Designing a nanobody against an Hpt domain-containing protein from Marivita sp.

Target sequence: MAVAAPEYIDPSSLAELRAVLDAEVLLGLMSKFIQDTETGLDTVEQGTSSDMEMAEILHKIAGSAAALGVVRFRQELIAAENALRNGQNTQANELIEGLRSTWNETKNRLNAAL

Starting nanobody, numbered sequentially along the chain: EVQLVESGGGLVQPGGSLRLSCAASGFTIRGYDMAWFRQAPGKEREFVAESLVPSIRNYGASVVGRFTMSRDDSKNTVYLQMNSLRAEDTAVYYCAAEDLRTGDLEYQYWGQGTLVTVSS

Predicted starting complex, target first:
């Protein structure tokens, strides 16, 4: 029963966190991830940061996304980060422009899962 | 009174290793995002590592693969193992804490820092 489309959220990752964290701590962790992601995307979208500064921002978000089972958004973050580090300006711009839409859907699903 | 006290800084040659410690008092680190930042002279403070909970750790891209953060909640202490050190790692390293429960989402507590110098 495999579907080719990438999932937004891996529910088993959240289940594992719920098994080991107090609910209040888990909510705080998710709130921090959401706020850090919003701040990071705002910064990258302003276009005033160097490629390496933007890549660093995307890298940190991707690490947090992995830990929380955020799959599709993480894949897009990694692709954008790699394009920035490799000097692929046109591809990086296209990938960065797509991040906000994927993020908005991811955020909706995270909020629904809480 | 809340305090974070860093230790373990010093002078080390390129390629060497150091282990930093940060001991917390006045609160328990369980439920806190514990982090390391660094600031080199004339530069802005830079994120190094964080431990959101013991099993979730994030690293700055400049240190990933070389630095490892750990925490021991029973000793109320976090650690930063720094390997393969380079001259650009020279900085004052700060420990910081953020209470995940409060919703402020800011690092409220900061240590005074410990100096790491990487030089031949």
């Amino acid at each position: 029963m495999a579907v080719a489309a990438p999932e937004y959220i891996d529910p088993s990752s959240l289940a594992e966190l719920r098994a080991v964290l107090d609910a209040e701590v888990l909510l705080g962790l998710m709130s921090k991830f959401i706020q850090d992601t919003e701040t990071g995307l705002d910064t990258v979208e302003q276009g005033t940061s160097s490629d390496m500064e933007m890549a660093e921002i995307l890298h940190k978000i991707a690490g947090s996304a992995a830990a929380l089972g955020v799959v599709r958004f993480r894949q897009e973050l990694i692709a954008a980060e790699n394009a920035l580090r490799n000097g692929q300006n046109t591809q990086a711009n296209e990938l960065i422009e797509g991040l906000r839409s994927t993020w908005n859907e991811t955020k909706n699903r995270l909020n629904a899962a809480l | 009174e809340v305090q974070l006290v860093e230790s373990g800084g010093g002078l080390v040659q390129p390629g060497g290793s150091l282990r930093l410690s940060c001991a917390a008092s006045g609160f328990t680190i369980r439920g806190y995002d514990m982090a390391w930042f660094r600031q080199a002279p004339g530069k802005e403070r830079e994120f190094v590592a964080e431990s959101l909970v013991p099993s979730i750790r994030n690293y700055g891209a400049s240190v990933v693969g070389r630095f490892t953060m750990s925490r021991d909640d029973s000793k109320n202490t976090v650690y930063l193992q720094m390997n393969s050190l380079r001259a650009e790692d020279t900085a004052v390293y700060y420990c910081a804490a953020e209470d995940l429960r409060t919703g402020d989402l800011e690092y409220q507590y900061w240590g005074q820092g410990t100096l790491v110098t990487v030089s031949s």

Every structure and binding effect described here is computed, not measured.

Design 1. Y59D/L100S changes the binder's CDR2 and CDR3 loops. Y59 only grazes target H59, while L100 rests against target G28 and K32. The predicted effect on binding is strongly unfavorable. No reliable pose emerges. Serine may be too small and polar to replace leucine against the helix, though Y59D could also be responsible.

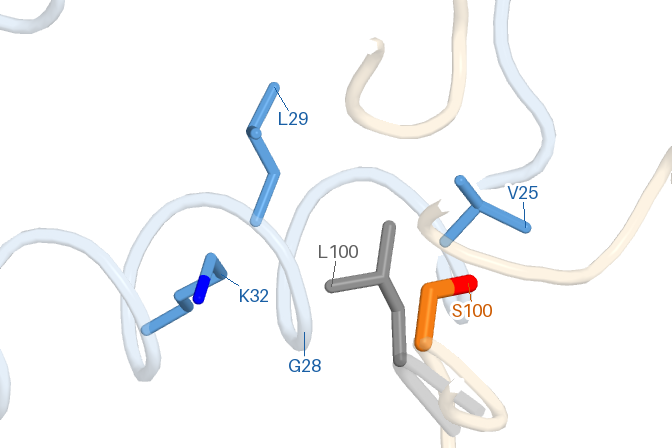
L100S overlaid on the earlier pose near target V25, G28, L29 and K32, with the old side chain gray, the new one orange and target residues blue. These views use one predicted model apiece and draw its polar contacts as dashes; some don't hold up in repeat predictions, and the text doesn't count them.

Design 2. R101S/L105Y alters two CDR3 residues: R101 lies against target E24, and L105 against target S31, K32 and Q35. The model expects binding to fall sharply. It cannot place this binder with confidence. Losing arginine's reach and crowding the helix with tyrosine are both plausible causes.

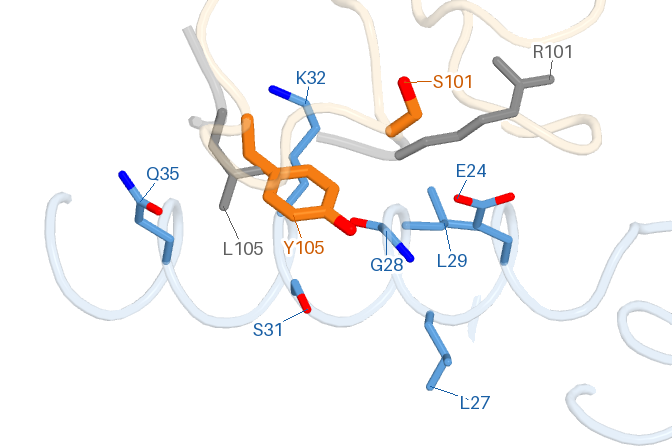
R101S/L105Y overlaid on the earlier pose near target E24, S31, K32 and Q35.

Design 3. D33G/N58F replaces CDR1's D33, which forms a salt bridge with target K32, and CDR2's N58, which hydrogen-bonds to target S64. The predicted outcome is a large loss of engagement. The pose is uncertain, probably because neither new residue can supply those polar side-chain interactions.

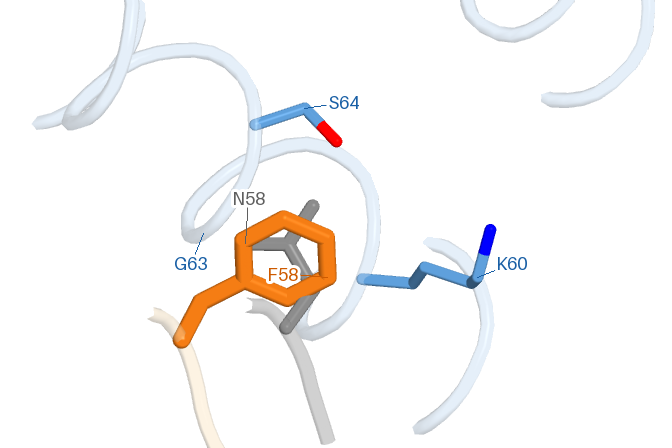
N58F near target K60, G63 and S64.

Design 4. E50W/N58Q changes E50, the CDR2 salt-bridge partner of target K60, along with N58, the partner of target S64. This binder is predicted to bind far less avidly than the running best. No dependable pose is found. Tryptophan cannot balance a lysine's charge, and glutamine's extra carbon may misplace the amide.

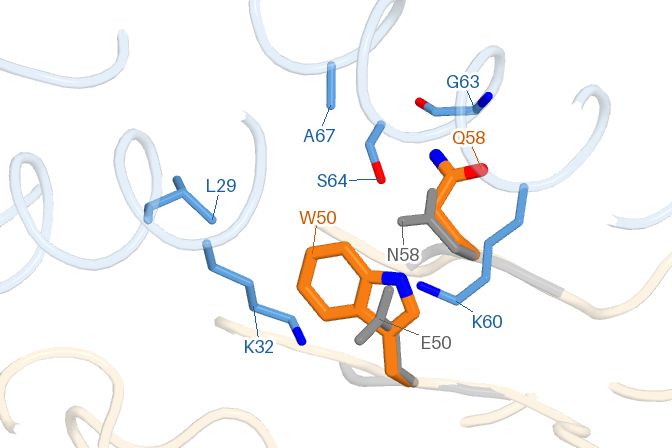
E50W/N58Q overlaid on the earlier pose near target K32, K60 and S64.

Design 5. N58D/Y59W changes the CDR2 neighbors that hydrogen-bond to target S64 and brush target H59. The computed call on binding is unfavorable. The pose is again unresolved. Aspartate keeps asparagine's shape but cannot donate a hydrogen bond, which may matter, as may tryptophan's bulk.

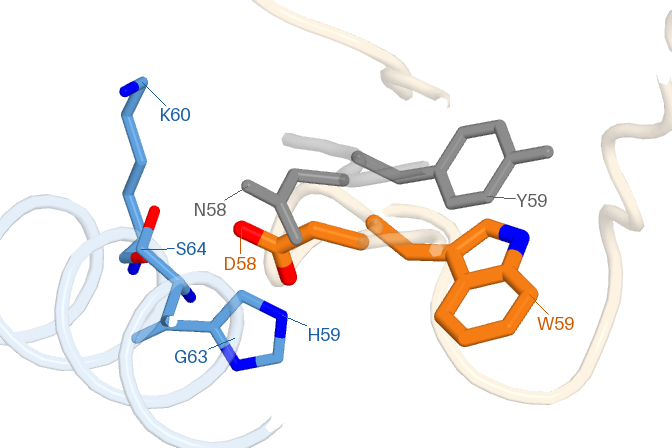
N58D/Y59W near target H59, K60, G63 and S64.

Design 6. L52F/D104G alters CDR2's L52, which sits against target L29 and K32, and CDR3's D104, which has no lasting target contact. The model expects binding to rise, and this becomes the running best. F52 keeps both contacts, G104 skims target K32 and Q35, and binder L105 loses touch with K32. The ring may cover the nonpolar patch more fully, or glycine may let the loop settle; their contributions cannot be separated.

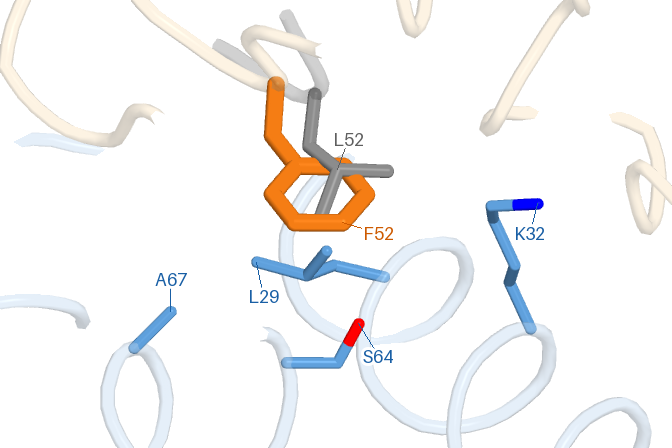
L52F near target L29, K32, S64 and A67.

Design 7. I56G/L105S, built on design 6, trims CDR2's I56, which leans on target A67, and CDR3's L105, which leans on target Q35. The predicted result is a large loss of engagement. There is no trustworthy pose. Glycine leaves no side chain to cover A67, a possible cause, but L105S is not excluded.

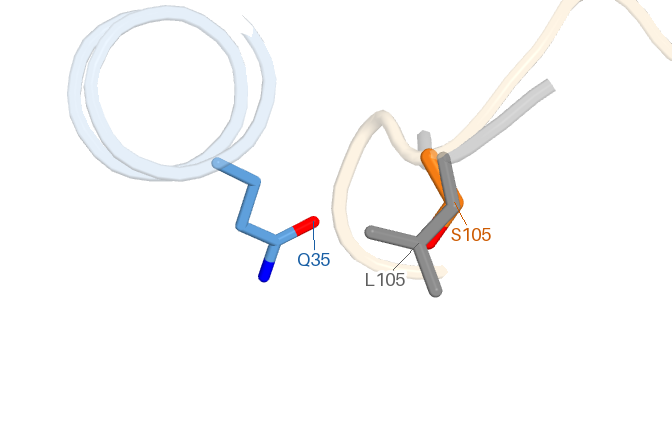
L105S overlaid on the earlier pose near target Q35.

Design 8. F52L/E98L reverts F52, which contacts target L29 and K32, and replaces CDR3's E98, a salt-bridge partner of that same K32. The binder is expected to bind less avidly than the running best. L52 keeps both contacts, L98 lies against K32, and binder E50 gains a salt bridge to it. Because the lysine finds another acid, the smaller side chain at 52 may explain the decline.

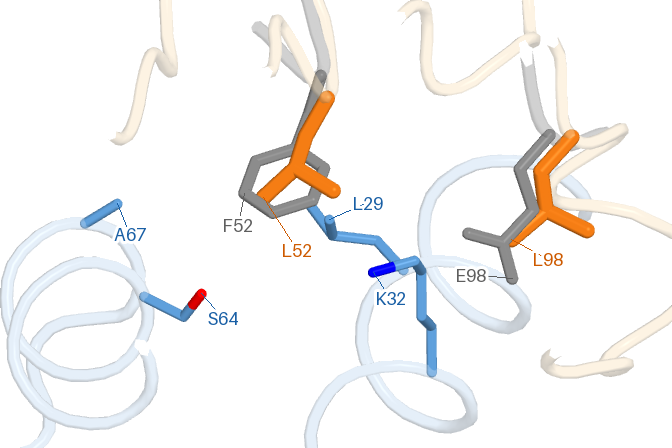
F52L/E98L near target L29, K32, S64 and A67.

Design 9. F52L/T102R pairs the same reversion beside target L29 and K32 with a change at CDR3's T102, which makes no consistent target contact. The predicted effect on binding is strongly unfavorable. No pose is convincing. Since design 8 keeps its pose with L52, suspicion falls on the large, positive arginine, which may disturb the loop.

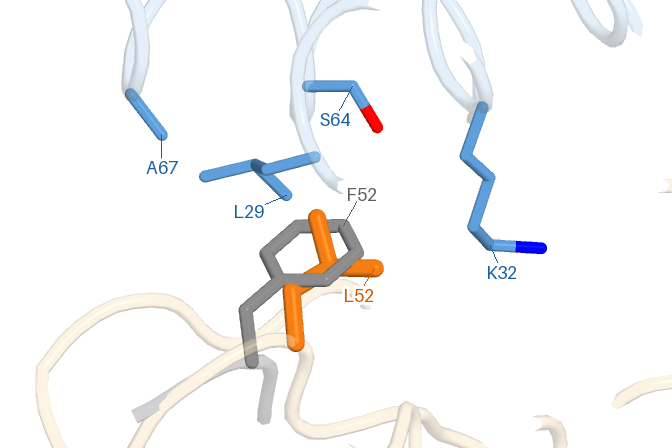
F52L near target L29, K32, S64 and A67.

Design 10. L105S/Q108D changes L105, which touches target Q35, and CDR3's Q108, which has no stable target contact. The model expects binding to fall steeply. Yet S105 still touches Q35 and D108 makes no steady contact, so the contacts do not explain the result.

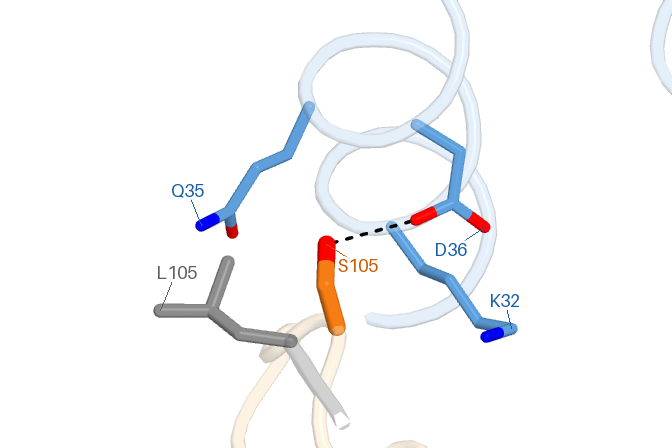
L105S near target K32, Q35 and D36.

Design 11. N58G/L100S shrinks two binder residues. In the running best, N58 meets target G63 and hydrogen-bonds to target S64, while L100 rests on target L29. Predicted engagement suffers a large loss. The binder has no secure placement, plausibly because it gives up a polar anchor and a hydrophobic contact at once.

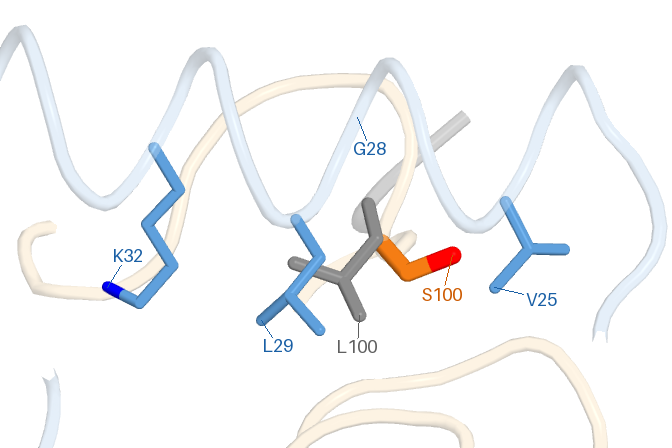
L100S overlaid on the earlier pose near target V25, G28, L29 and K32.

Design 12. F52L/I56L puts leucine at two CDR2 positions, one contacting target L29 and K32, the other target A67. The model predicts much less avid binding than for the running best. Both leucines keep those contacts, but framework residue A61 of the binder loses a backbone hydrogen bond to target H59. Side-chain shape may matter here, though the contacts hardly account for so large a drop.

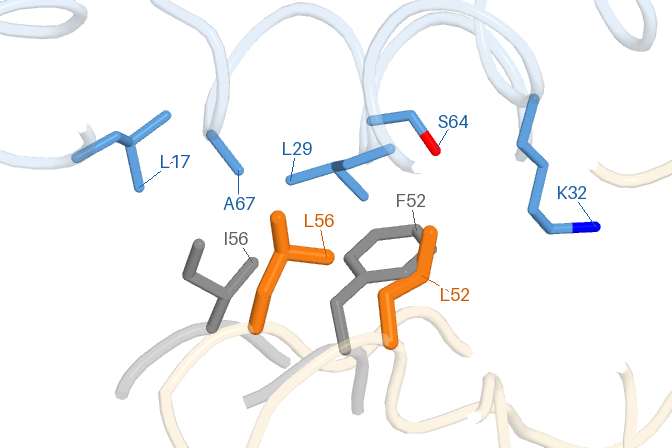
F52L/I56L near target L17, L29, K32, S64 and A67.

Design 13. F52A/G103N removes the binder's ring beside target L29 and K32 and adds a side chain to CDR3's G103, which just reaches target Q35. The computed call on binding is strongly unfavorable. The pose cannot be pinned down. Alanine may leave the nonpolar patch uncovered, and asparagine may crowd the loop's approach to the helix.

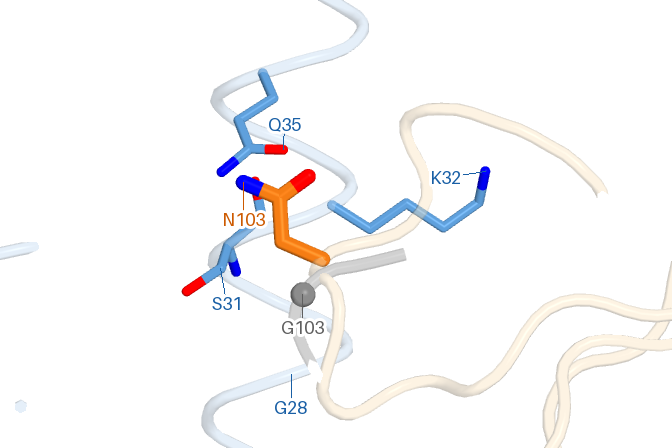
G103N overlaid on the earlier pose near target G28, S31, K32 and Q35.

Design 14. Y59K/R101S replaces binder Y59, now joined to target H59 by a backbone hydrogen bond, and binder R101, which lies against target E24. The model expects binding to fall a long way. It finds no reliable pose. Tyrosine may support the local backbone geometry, and serine may be too short to reach E24.

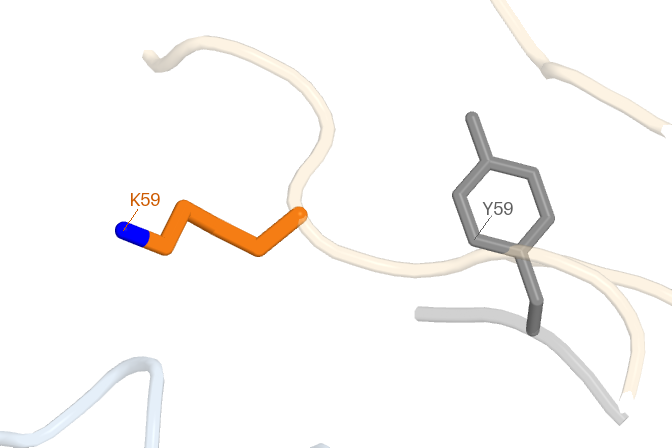
Y59K overlaid on the earlier pose, with no target residue near enough to draw.

Design 15. F52L/G104P changes the binder's F52, against target L29 and K32, and G104, in glancing contact with target K32 and Q35. The predicted outcome for engagement is a large loss. No firm pose results. This sequence differs from the starting nanobody only by proline at 104, so its rigid backbone probably prevents a loop shape the interface needs.

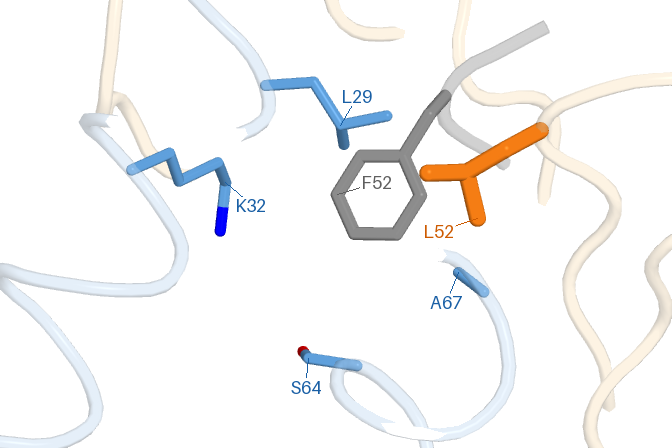
F52L near target L29, K32, S64 and A67.

Design 16. Y59K/G103P alters binder Y59, with its backbone hydrogen bond to target H59, and binder G103, at the edge of target Q35. This binder is expected to bind far less avidly than the running best. Its placement is uncertain. Proline restricts the backbone and lacks an amide hydrogen, but Y59K also appears in design 14 and may share the blame.

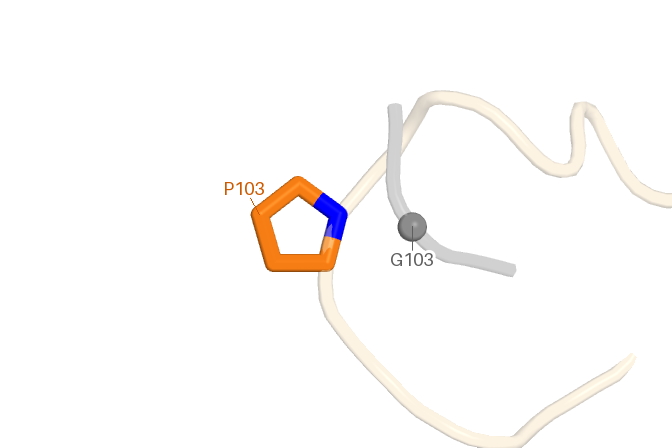
G103P overlaid on the earlier pose, with no target residue near enough to draw.

Design 17. E98L/L105S replaces CDR3's E98, salt-bridged to target K32, and L105, resting on target Q35. The predicted effect on binding is strongly favorable, making this the running best. L98 lies against K32 and S105 stays against Q35. Binder E50 gains a salt bridge to K32, and binder G103 a backbone hydrogen bond to target S31. Binder F52 loses its K32 contact, and binder A61 its hydrogen bond to target H59. Leucine may shield the lysine's carbon chain while the smaller serine lets CDR3 settle closer. Both substitutions fare worse with other partners (designs 7, 8 and 10), so the gain appears to depend on the combination.

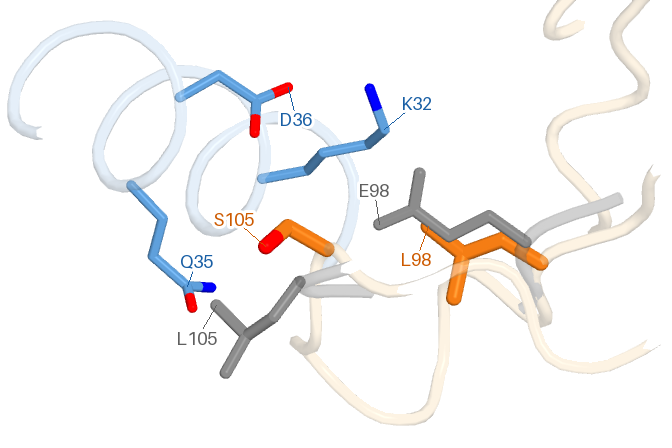
E98L/L105S near target K32, Q35 and D36.

The overall best is design 17, carrying L52F/E98L/D104G/L105S. It is predicted to bind far better than the starting nanobody, with a confidently modelled interface.

Final sequence: EVQLVESGGGLVQPGGSLRLSCAASGFTIRGYDMAWFRQAPGKEREFVAESFVPSIRNYGASVVGRFTMSRDDSKNTVYLQMNSLRAEDTAVYYCAALDLRTGGSEYQYWGQGTLVTVSS

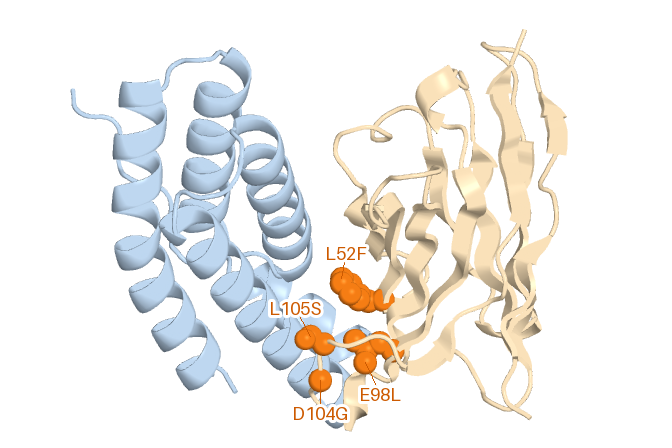
The final complex, with the target pale blue, the binder pale orange and side chains that differ from the start as orange spheres.

The predictions favor a binder that meets the target's lysines with both charge and nonpolar surface. Acidic D33 and E50 pair with target K32, and E50 also with target K60, while binder L98 and F47 lie against K32 and K60 respectively. Hydrophobic F52 and L100 cover target L29, with L100 also reaching target V25, and I56 covers target A67. The long R101 side chain spans target E24 and V25. Binder N58 offers a short amide to target S64 and the K60 backbone, and binder Y59 makes a backbone hydrogen bond to target H59.

In CDR3, the predictions favor glycines at 103 and 104, with G103 hydrogen-bonding to target S31 and Q35, and serine at 105 when leucine occupies 98. They disfavor designs that put proline at 103 or 104, shrink 52, 56, 100 or 101, remove the acids at 33 or 50, or replace N58 or Y59. Because substitutions come in pairs, these cautions describe combinations more securely than single residues.